An isoleucine on a surface loop lies at the centre of this site, flanked by aromatic residues, prolines and a few charged side chains. The target is a peptidase M24 family protein from an Anaerolineae bacterium, and its partner is a helical minibinder of 83 residues. All the structures and binding outcomes here come from computation, and none has been measured.

The target sequence is: MALLRMRKDAGELARMRRAVAVAEAALRAALSQLQAGMTEREVAGLLMVEILRAGGEGVPFQPIIVAGPNAASPHAVPSDRPIRPGETVVIDCGATVEGYASDITRTVAIGRLPEEMIQVYEVVREANAAGLARAGPGVAAQEVDRAARAVIEAGGYGAYFIHRTGHGLGLEGHEPPYIVEGNQEPLQAGMTFTVEPGIYLPGRGGVRIEDDVVVTSEGAESLTTFPRELTVL

The binder starts as: QAEKLIKELDELEDEPDDYEDYYYTLFGFMNEMGVSKEEIEKIPKEVPYPEFYKELPKKSEKEKKEILKKLKKKIKKIFKKLQ

Computed backbone of the complex, before any changes:
């Protein structure tokens, strides 16, 4: 049962691609309206509306919108704090379509970021790319985590990447395979999971970049396609 | 609030594989307390996530539980120091 659910057939993948398209359309619409001075909660409400407008049947989890210092808490709830220039905003959302979940995180800048936050962003972007590049059939799940984590460690931020690199998704928002140290299970074609490295600096900010990935016969493909370059609003 | 985070930390003892939540709680507490730049650089190195993360999968369930108890105690000491 678990192995059958981990590997998606063409029909399941089509549903997941629709769930991704909904989440990405909603993210795009929310970012077009996002301005300094809006609260985290206002942006979360906007994003939820846009998910429904884009055809989402529900959400696999409550959207996370955290800005500035609050972005240093990976699972902080959106607050009534206004978003300010000079901050990163971590936006983590997904949609449910025909029972299947998507899960995407992008971090955007409001105006010009401090130099260290720009450096942190680029380290996370490289870690996300390294994780995707390492994924493939026959690769132990932990190797994807090791690839992303090694980039963050080389950047000097290892102590601030405080979670596994990813988890499976499909009918559930969190399911096997878990992209975590110690998981020696070989990845196989049709398996779907997130690649979501992050760096969190308490009192200053945080960055996470997350994609939904499917293992192919030759490597892996990102189901999510929203740009990973830093968006400045 | 700090009290909510302390309660959340205490409730984690029954799930030894939830070490990520220990660190989420620590970072949340540091954020709530408004720690100095020096503390932001020092405290995560006092309880280094990478060392625990890399070693826990090699341990028995009993050993994991003991390690997490020690980590929890260290984090509680940090909370007291920051209050």
């Amino acid at each position: 049962m678990a192995l059958l659910r981990m590997r998606k057939d063409a029909g399941e993948l089509a549903r997941m691609r629709r769930a991704v398209a909904v989440a990405e359309a909603a993210l795009r619409a929310a970012l077009s309206q996002l301005q300094a001075g809006m609260t985290e909660r206002e942006v979360a409400g906007l994003l939820m509306v846009e998910i429904l407008r884009a055809g989402g049947e529900g959400v696999p989890f409550q959207p996370i919108i955290v800005a500035g210092p609050n972005a240093a808490s990976p699972h902080a709830v959106p607050s009534d704090r206004p978003i300010r220039p000079g901050e990163t905003v971590v936006i983590d959302c997904g949609a449910t379509v025909e029972g299947y979940a998507s899960d995407i995180t992008r971090t955007v800048a409001i105006g010009r970021l401090p130099e260290e936050m720009i450096q942190v962003y680029e380290v996370v972007r490289e870690a996300n790319a390294a994780g995707l590049a390492r994924a493939g059939p026959g690769v132990a799940a932990q190797e994807v985590d090791r690839a992303a984590r090694a980039v963050i460690e080389a950047g000097g931020y290892g102590a601030y990447f405080i979670h596994r690199t990813g988890h499976g998704l499909g009918l559930e928002g969190h399911e096997p395979p878990y992209i975590v140290e110690g998981n020696q299970e070989p990845l196989q074609a049709g398996m779907t999971f997130t690649v979501e490295p992050g760096i969190y600096l308490p009192g200053r900010g945080g960055v996470r970049i997350e994609d939904d990935v499917v293992v192919t016969s030759e490597g892996a493909e990102s189901l999510t396609t929203f740009p990973r370059e830093l968006t400045v609003l | 609030q700090a009290e909510k985070l302390i309660k959340e930390l205490d409730e984690l003892e029954d799930e030894p594989d939830d070490y990520e939540d220990y660190y989420y709680t620590l970072f949340g507490f540091m954020n709530e307390m408004g720690v100095s730049k020096e503390e932001i650089e020092k405290i995560p190195k006092e309880v280094p996530y990478p060392e625990f993360y890399k070693e826990l999968p090699k341990k028995s369930e009993k050993e994991k539980k003991e390690i997490l108890k020690k980590l929890k105690k260290k984090i509680k000491k940090i909370f007291k120091k920051l209050q």

Binder helix 2 lays Tyr23, Tyr24 and Phe27 around that isoleucine, target Ile162. Helix 3 passes target Tyr160, and helix 4 reaches toward target Arg149 and Glu181. Each step alters the parent sequence, meaning the best design so far, and is judged against it.

The first step tests Lys54Arg in helix 4, and the variant is predicted to bind less strongly than the parent sequence. Either side chain forms a salt bridge with target Glu153. Elsewhere, binder Glu20 gains a salt bridge to target Arg164, while binder Ile40 loses contact with target Arg204. These changes do not clearly explain the decline. Lysine stays.

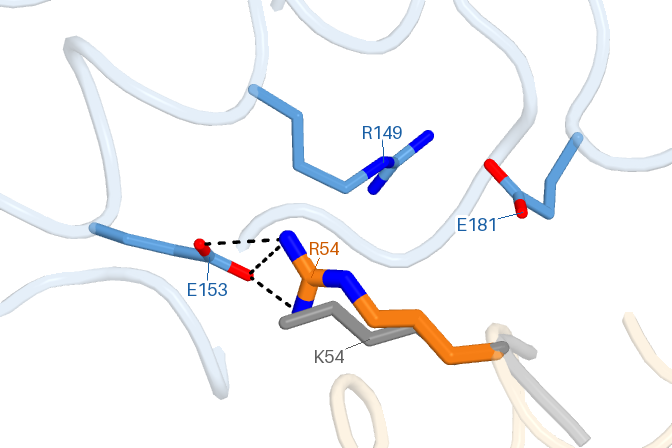
Lys54Arg beside target Arg149, Glu153 and Glu181, with the old side chain gray, the new one orange and target residues blue. Each close-up shows one of several predicted models, with close polar atoms joined by dashes; the text follows the consensus of the predictions, so the two can differ.

Incorporating Tyr23Phe and Pro57Asp sharply reduces predicted affinity. In the parent sequence, Tyr23 rests on target Ile162, and Pro57 in helix 4 lies against target Glu181 and Gly182. The variant cannot be placed reliably on the target. The missing hydroxyl could matter, as could a new carboxylate beside Glu181, but the effects cannot be separated and both substitutions are dropped.

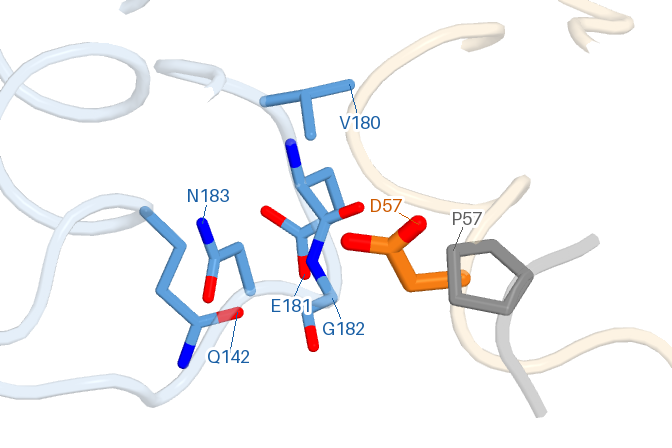
Pro57Asp, overlaid on the earlier design's pose, with target Gln142, Val180, Glu181, Gly182 and Asn183.

The modelled effect of Glu20Asp in helix 2 is much weaker engagement. The glutamate lies against target His163 and hydrogen-bonds to the backbone of Arg164. Aspartate keeps the histidine contact but trades the backbone bond for a salt bridge to Arg164. Binder Ile40 and Pro50 also lose packing, and Tyr53 loses its hydrogen bond to target Arg149. The shorter side chain probably lacks the necessary reach, so glutamate is retained.

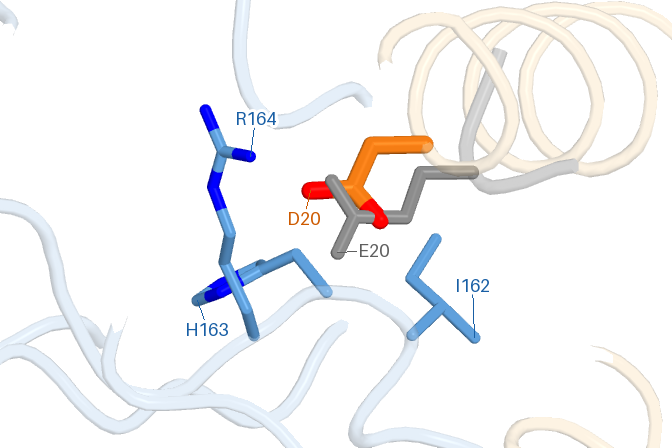
Glu20Asp with target Ile162, His163 and Arg164.

Carrying Glu11Asn, the binder is improved in computed binding. Neither residue at this helix 1 position makes a lasting contact with the target, so the interface offers no explanation, although removing a negative charge might act indirectly. Asn11 joins the parent sequence.

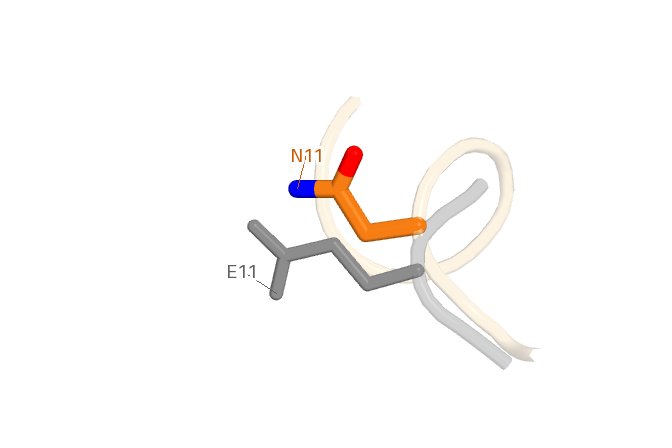
Glu11Asn, with no target residue near enough to draw.

If Tyr23Asn is introduced, the target is expected to find the binder a far looser partner. The tyrosine covers part of target Ile162, whereas the variant has no dependable binding geometry. A small polar amide is presumably a poor replacement for a broad ring against a branched hydrocarbon. Tyr23 stays.

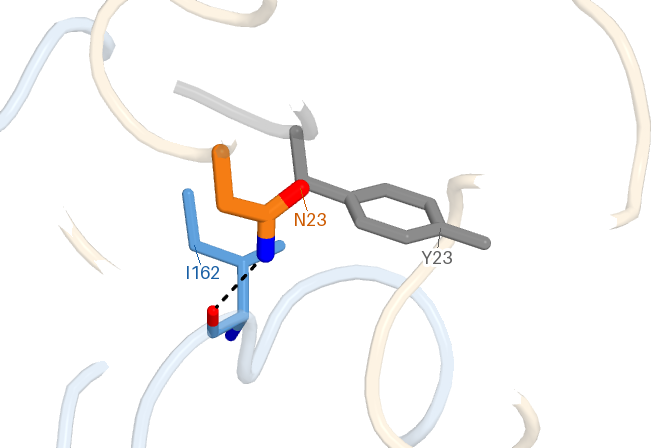
Tyr23Asn with target Ile162.

The next step combines Asp21Glu, Tyr24Phe and Phe27Met in helix 2, and the variant is predicted to bind much less strongly. In the parent sequence, Asp21 only grazes target His75. Binder Tyr24 sits against target Pro74, His75, Ile162 and His163, and binder Phe27 against target Tyr160, Ile162, Tyr200 and Pro202. The variant's placement is too uncertain to assign contacts. Altering two well-embedded rings may disturb the packing, but no single substitution can be blamed, and the set is discarded.

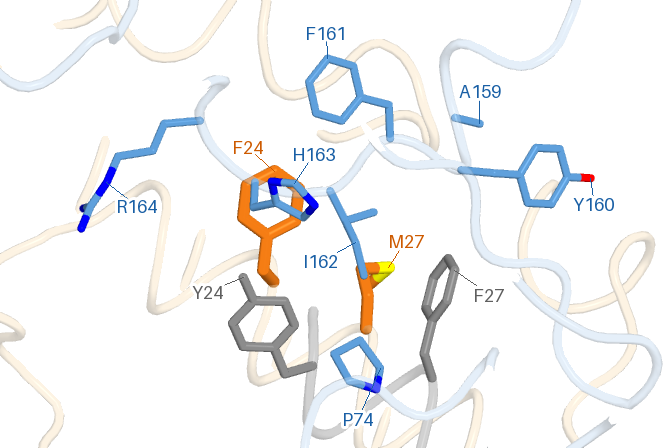
Phe27Met and Tyr24Phe, overlaid on the earlier design's pose, with target Pro74 and the stretch from Ala159 to Arg164.

Introducing Gly28Asn in helix 2 greatly lowers computed affinity. Glycine just brushes target Ser73, and asparagine makes a hydrogen bond to it. Over in helix 4, however, binder Tyr49 loses target Phe161 and binder Pro50 loses target Ala159. Accommodating the larger side chain may shift the binder at a cost that the new bond cannot repay. The parent sequence is kept.

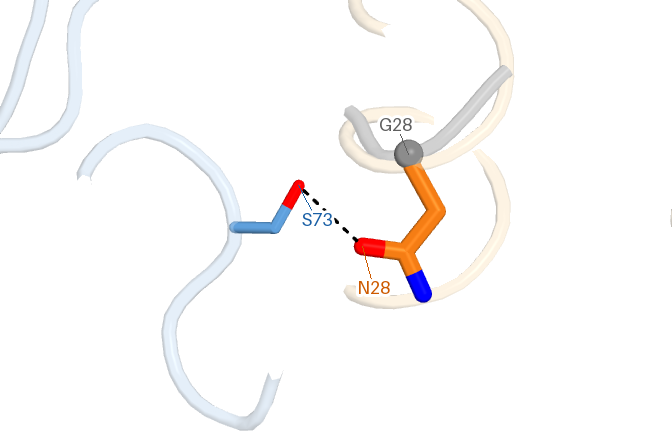
Gly28Asn with target Ser73.

The predicted effect of Tyr24Phe with Gly28Ala is improved engagement. Phe24 keeps the tyrosine's contacts with target Pro74, His75, Ile162 and His163, which suggests that the ring does the work and the hydroxyl is dispensable. Ala28 still only skims target Ser73, but alanine favors a helix more than glycine does and adds little bulk. Either substitution could supply the gain, and both are carried forward.

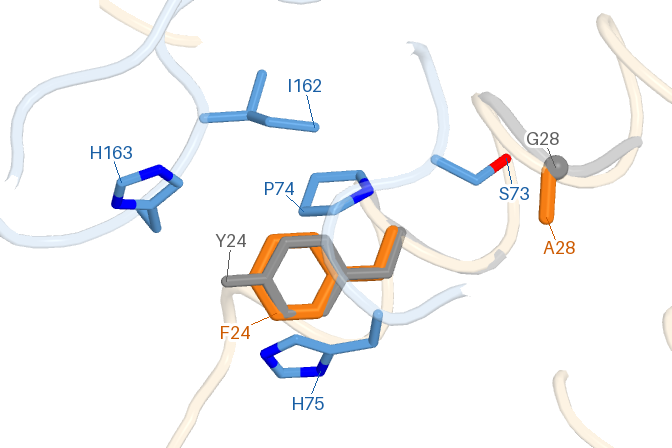
Tyr24Phe and Gly28Ala with target Ser73, Pro74, His75, Ile162 and His163.

Carrying Gly34Glu, Pro44Leu and Lys81Glu, the binder surpasses the parent sequence in modelled binding. Position 34 in a loop and position 81 in helix 5 have no persistent target contact before or after. In helix 3, Pro44 touches target Tyr160, and leucine extends that contact to Ala159. Binder Ile40 gives up its backbone hydrogen bond to Tyr160 and its contact with target Arg204, against which binder Lys37 now rests. Broader nonpolar packing by leucine is a plausible cause, though it is not isolated. All three enter the parent sequence.

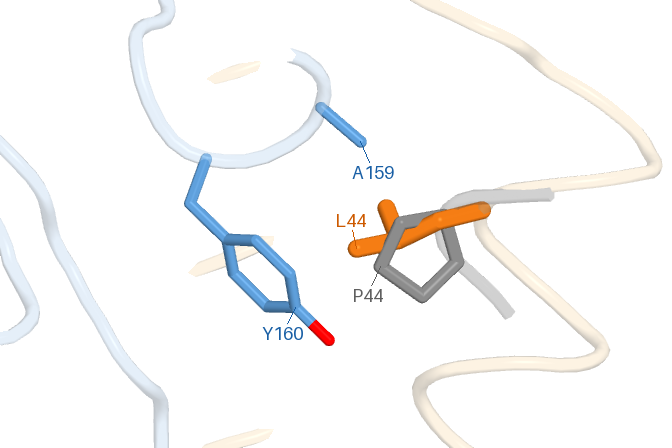
Pro44Leu with target Ala159 and Tyr160.

With Phe27Met and Tyr49Arg built in, the binder is expected to be a much looser partner. Methionine retains target Ile162, Tyr200 and Pro202 but loses Tyr160. In helix 4 of the parent sequence, Tyr49 lies on target Phe161 and Ile162 and hydrogen-bonds to the His163 backbone. Arginine keeps Ile162 and bonds to its backbone, but loses the other contacts and brings positive charge close to target Arg149. Binder Glu20 gains some packing against target Arg164. Lost aromatic packing and repulsion may both contribute, and neither substitution is kept.

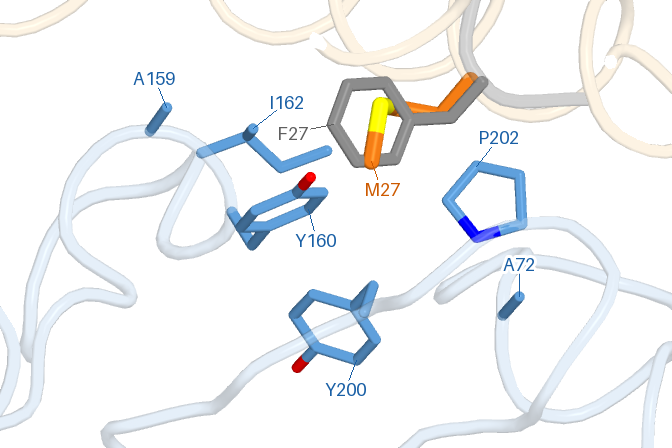
Phe27Met with target Ala72, Ala159, Tyr160, Ile162, Tyr200 and Pro202.

When Glu13Ser, Asp14Asn and Lys54Arg are assessed together, the variant is predicted to bind about as strongly as the parent sequence. Loop positions 13 and 14 make no stable target contact in either form, and arginine preserves the salt bridge to target Glu153. With nothing gained, the parent sequence stands.

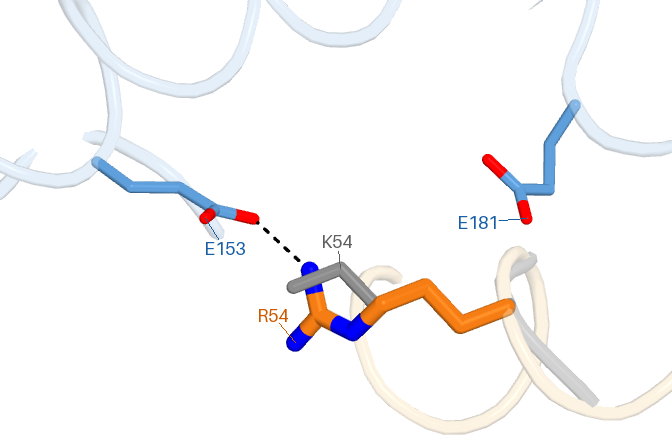
Lys54Arg with target Glu153 and Glu181.

Incorporating Lys54Arg alone leaves computed affinity essentially unaltered. The bridge to target Glu153 persists, while binder Pro50 slips away from target Gly158. The same substitution was unfavorable in the starting design, so its effect may depend on the surrounding sequence. Arginine offers no advantage in either setting, and lysine remains.

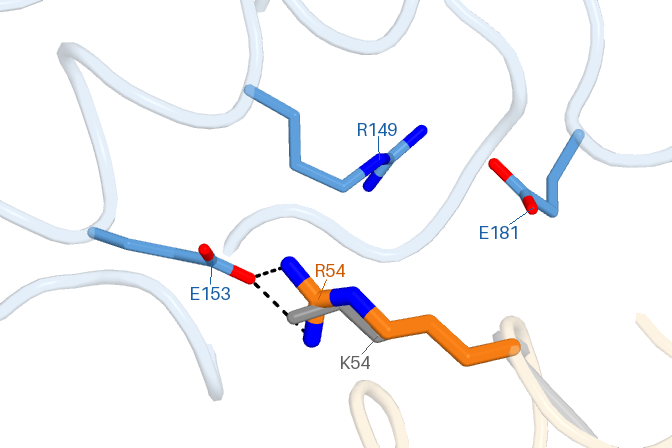
Lys54Arg with target Arg149, Glu153 and Glu181.

The combined effect of Glu20Leu, Tyr49Phe and Pro57Arg is a steep fall in predicted engagement. No trustworthy pose emerges, so only the old contacts can guide interpretation. Leucine cannot reproduce the glutamate's hydrogen bond to the target Arg164 backbone, and phenylalanine lacks the hydroxyl that presumably bonds to the target His163 backbone. Arginine puts a long, flexible chain where proline fits against target Glu181 and Gly182. Any of these could be costly, and none is adopted.

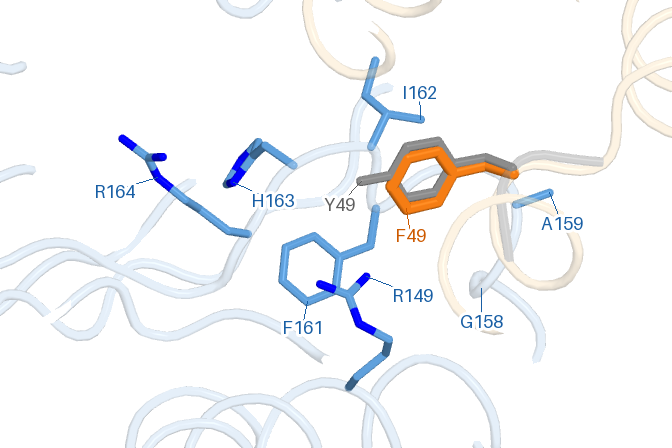
Tyr49Phe with target Arg149, Gly158, Ala159, Phe161, Ile162, His163 and Arg164.

Carrying Asp14Asn alone, the binder is about unchanged in modelled binding. Neither side chain engages the target steadily from this loop, so the charge here appears to matter little. Asp14 stays.

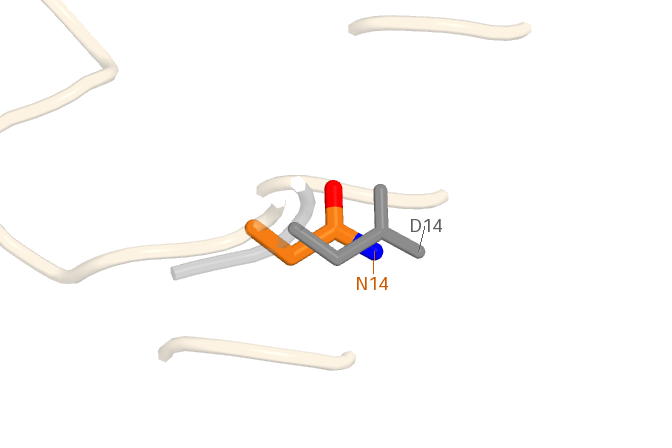
Asp14Asn, with no target residue near enough to draw.

If Lys37Pro and Lys54Arg are engineered in, the target is expected to find the binder much the same partner. Proline in helix 3 keeps the contact with target Arg204 while removing the positive charge beside it, and Arg54 still pairs with target Glu153. Binder Asn31 and Ile40 pick up target Pro202 and Tyr160, respectively, while binder Pro50 loses target Gly158. Any relief of repulsion seems small or offset, and the pair is not carried forward.

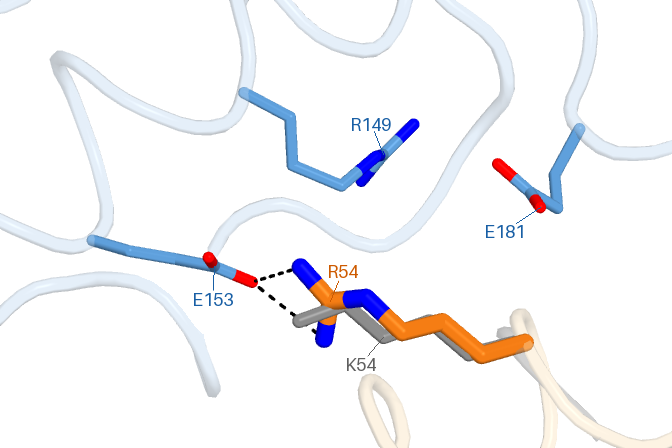
Lys54Arg with target Arg149, Glu153 and Glu181.

The best design overall therefore carries Glu11Asn, Tyr24Phe, Gly28Ala, Gly34Glu, Pro44Leu and Lys81Glu. It is predicted to bind far better than the starting design, with a confidently modelled interface.

Its sequence is: QAEKLIKELDNLEDEPDDYEDYYFTLFAFMNEMEVSKEEIEKILKEVPYPEFYKELPKKSEKEKKEILKKLKKKIKKIFKELQ

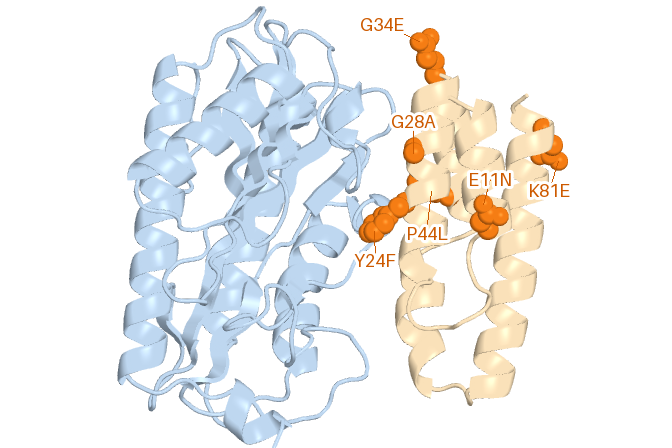
The final complex, with the target pale blue, the binder pale orange and the side chains that differ from the start as orange spheres.

Against this target, the predictions favor aromatic side chains gathered around Ile162, supplied by binder Tyr23, Phe24, Phe27 and Tyr49. Nonpolar residues extend that patch, with binder Met30 and Ile40 on target Pro202, Leu44 on target Ala159 and Tyr160, and Pro50 and Pro57 near the target's Gly158 and Gly182. Among the polar positions, they favor a glutamate at 20, long enough to reach the target Arg164 backbone, and lysine does at least as well as arginine at 54, opposite target Glu153. Binder Asn31 bonds to the backbone of target Pro69 and Gly203, and binder Tyr53 to target Asp145, Arg149 and the Glu181 backbone, though neither position is varied.

The predictions argue against shortening Glu20 or placing asparagine at 23, and they prefer a small residue at 28 even when a larger one offers a hydrogen bond. Methionine at 27, replacements for Tyr49, phenylalanine at 23 and charged residues at 57 also look best avoided, with less certainty because each appears only alongside other substitutions.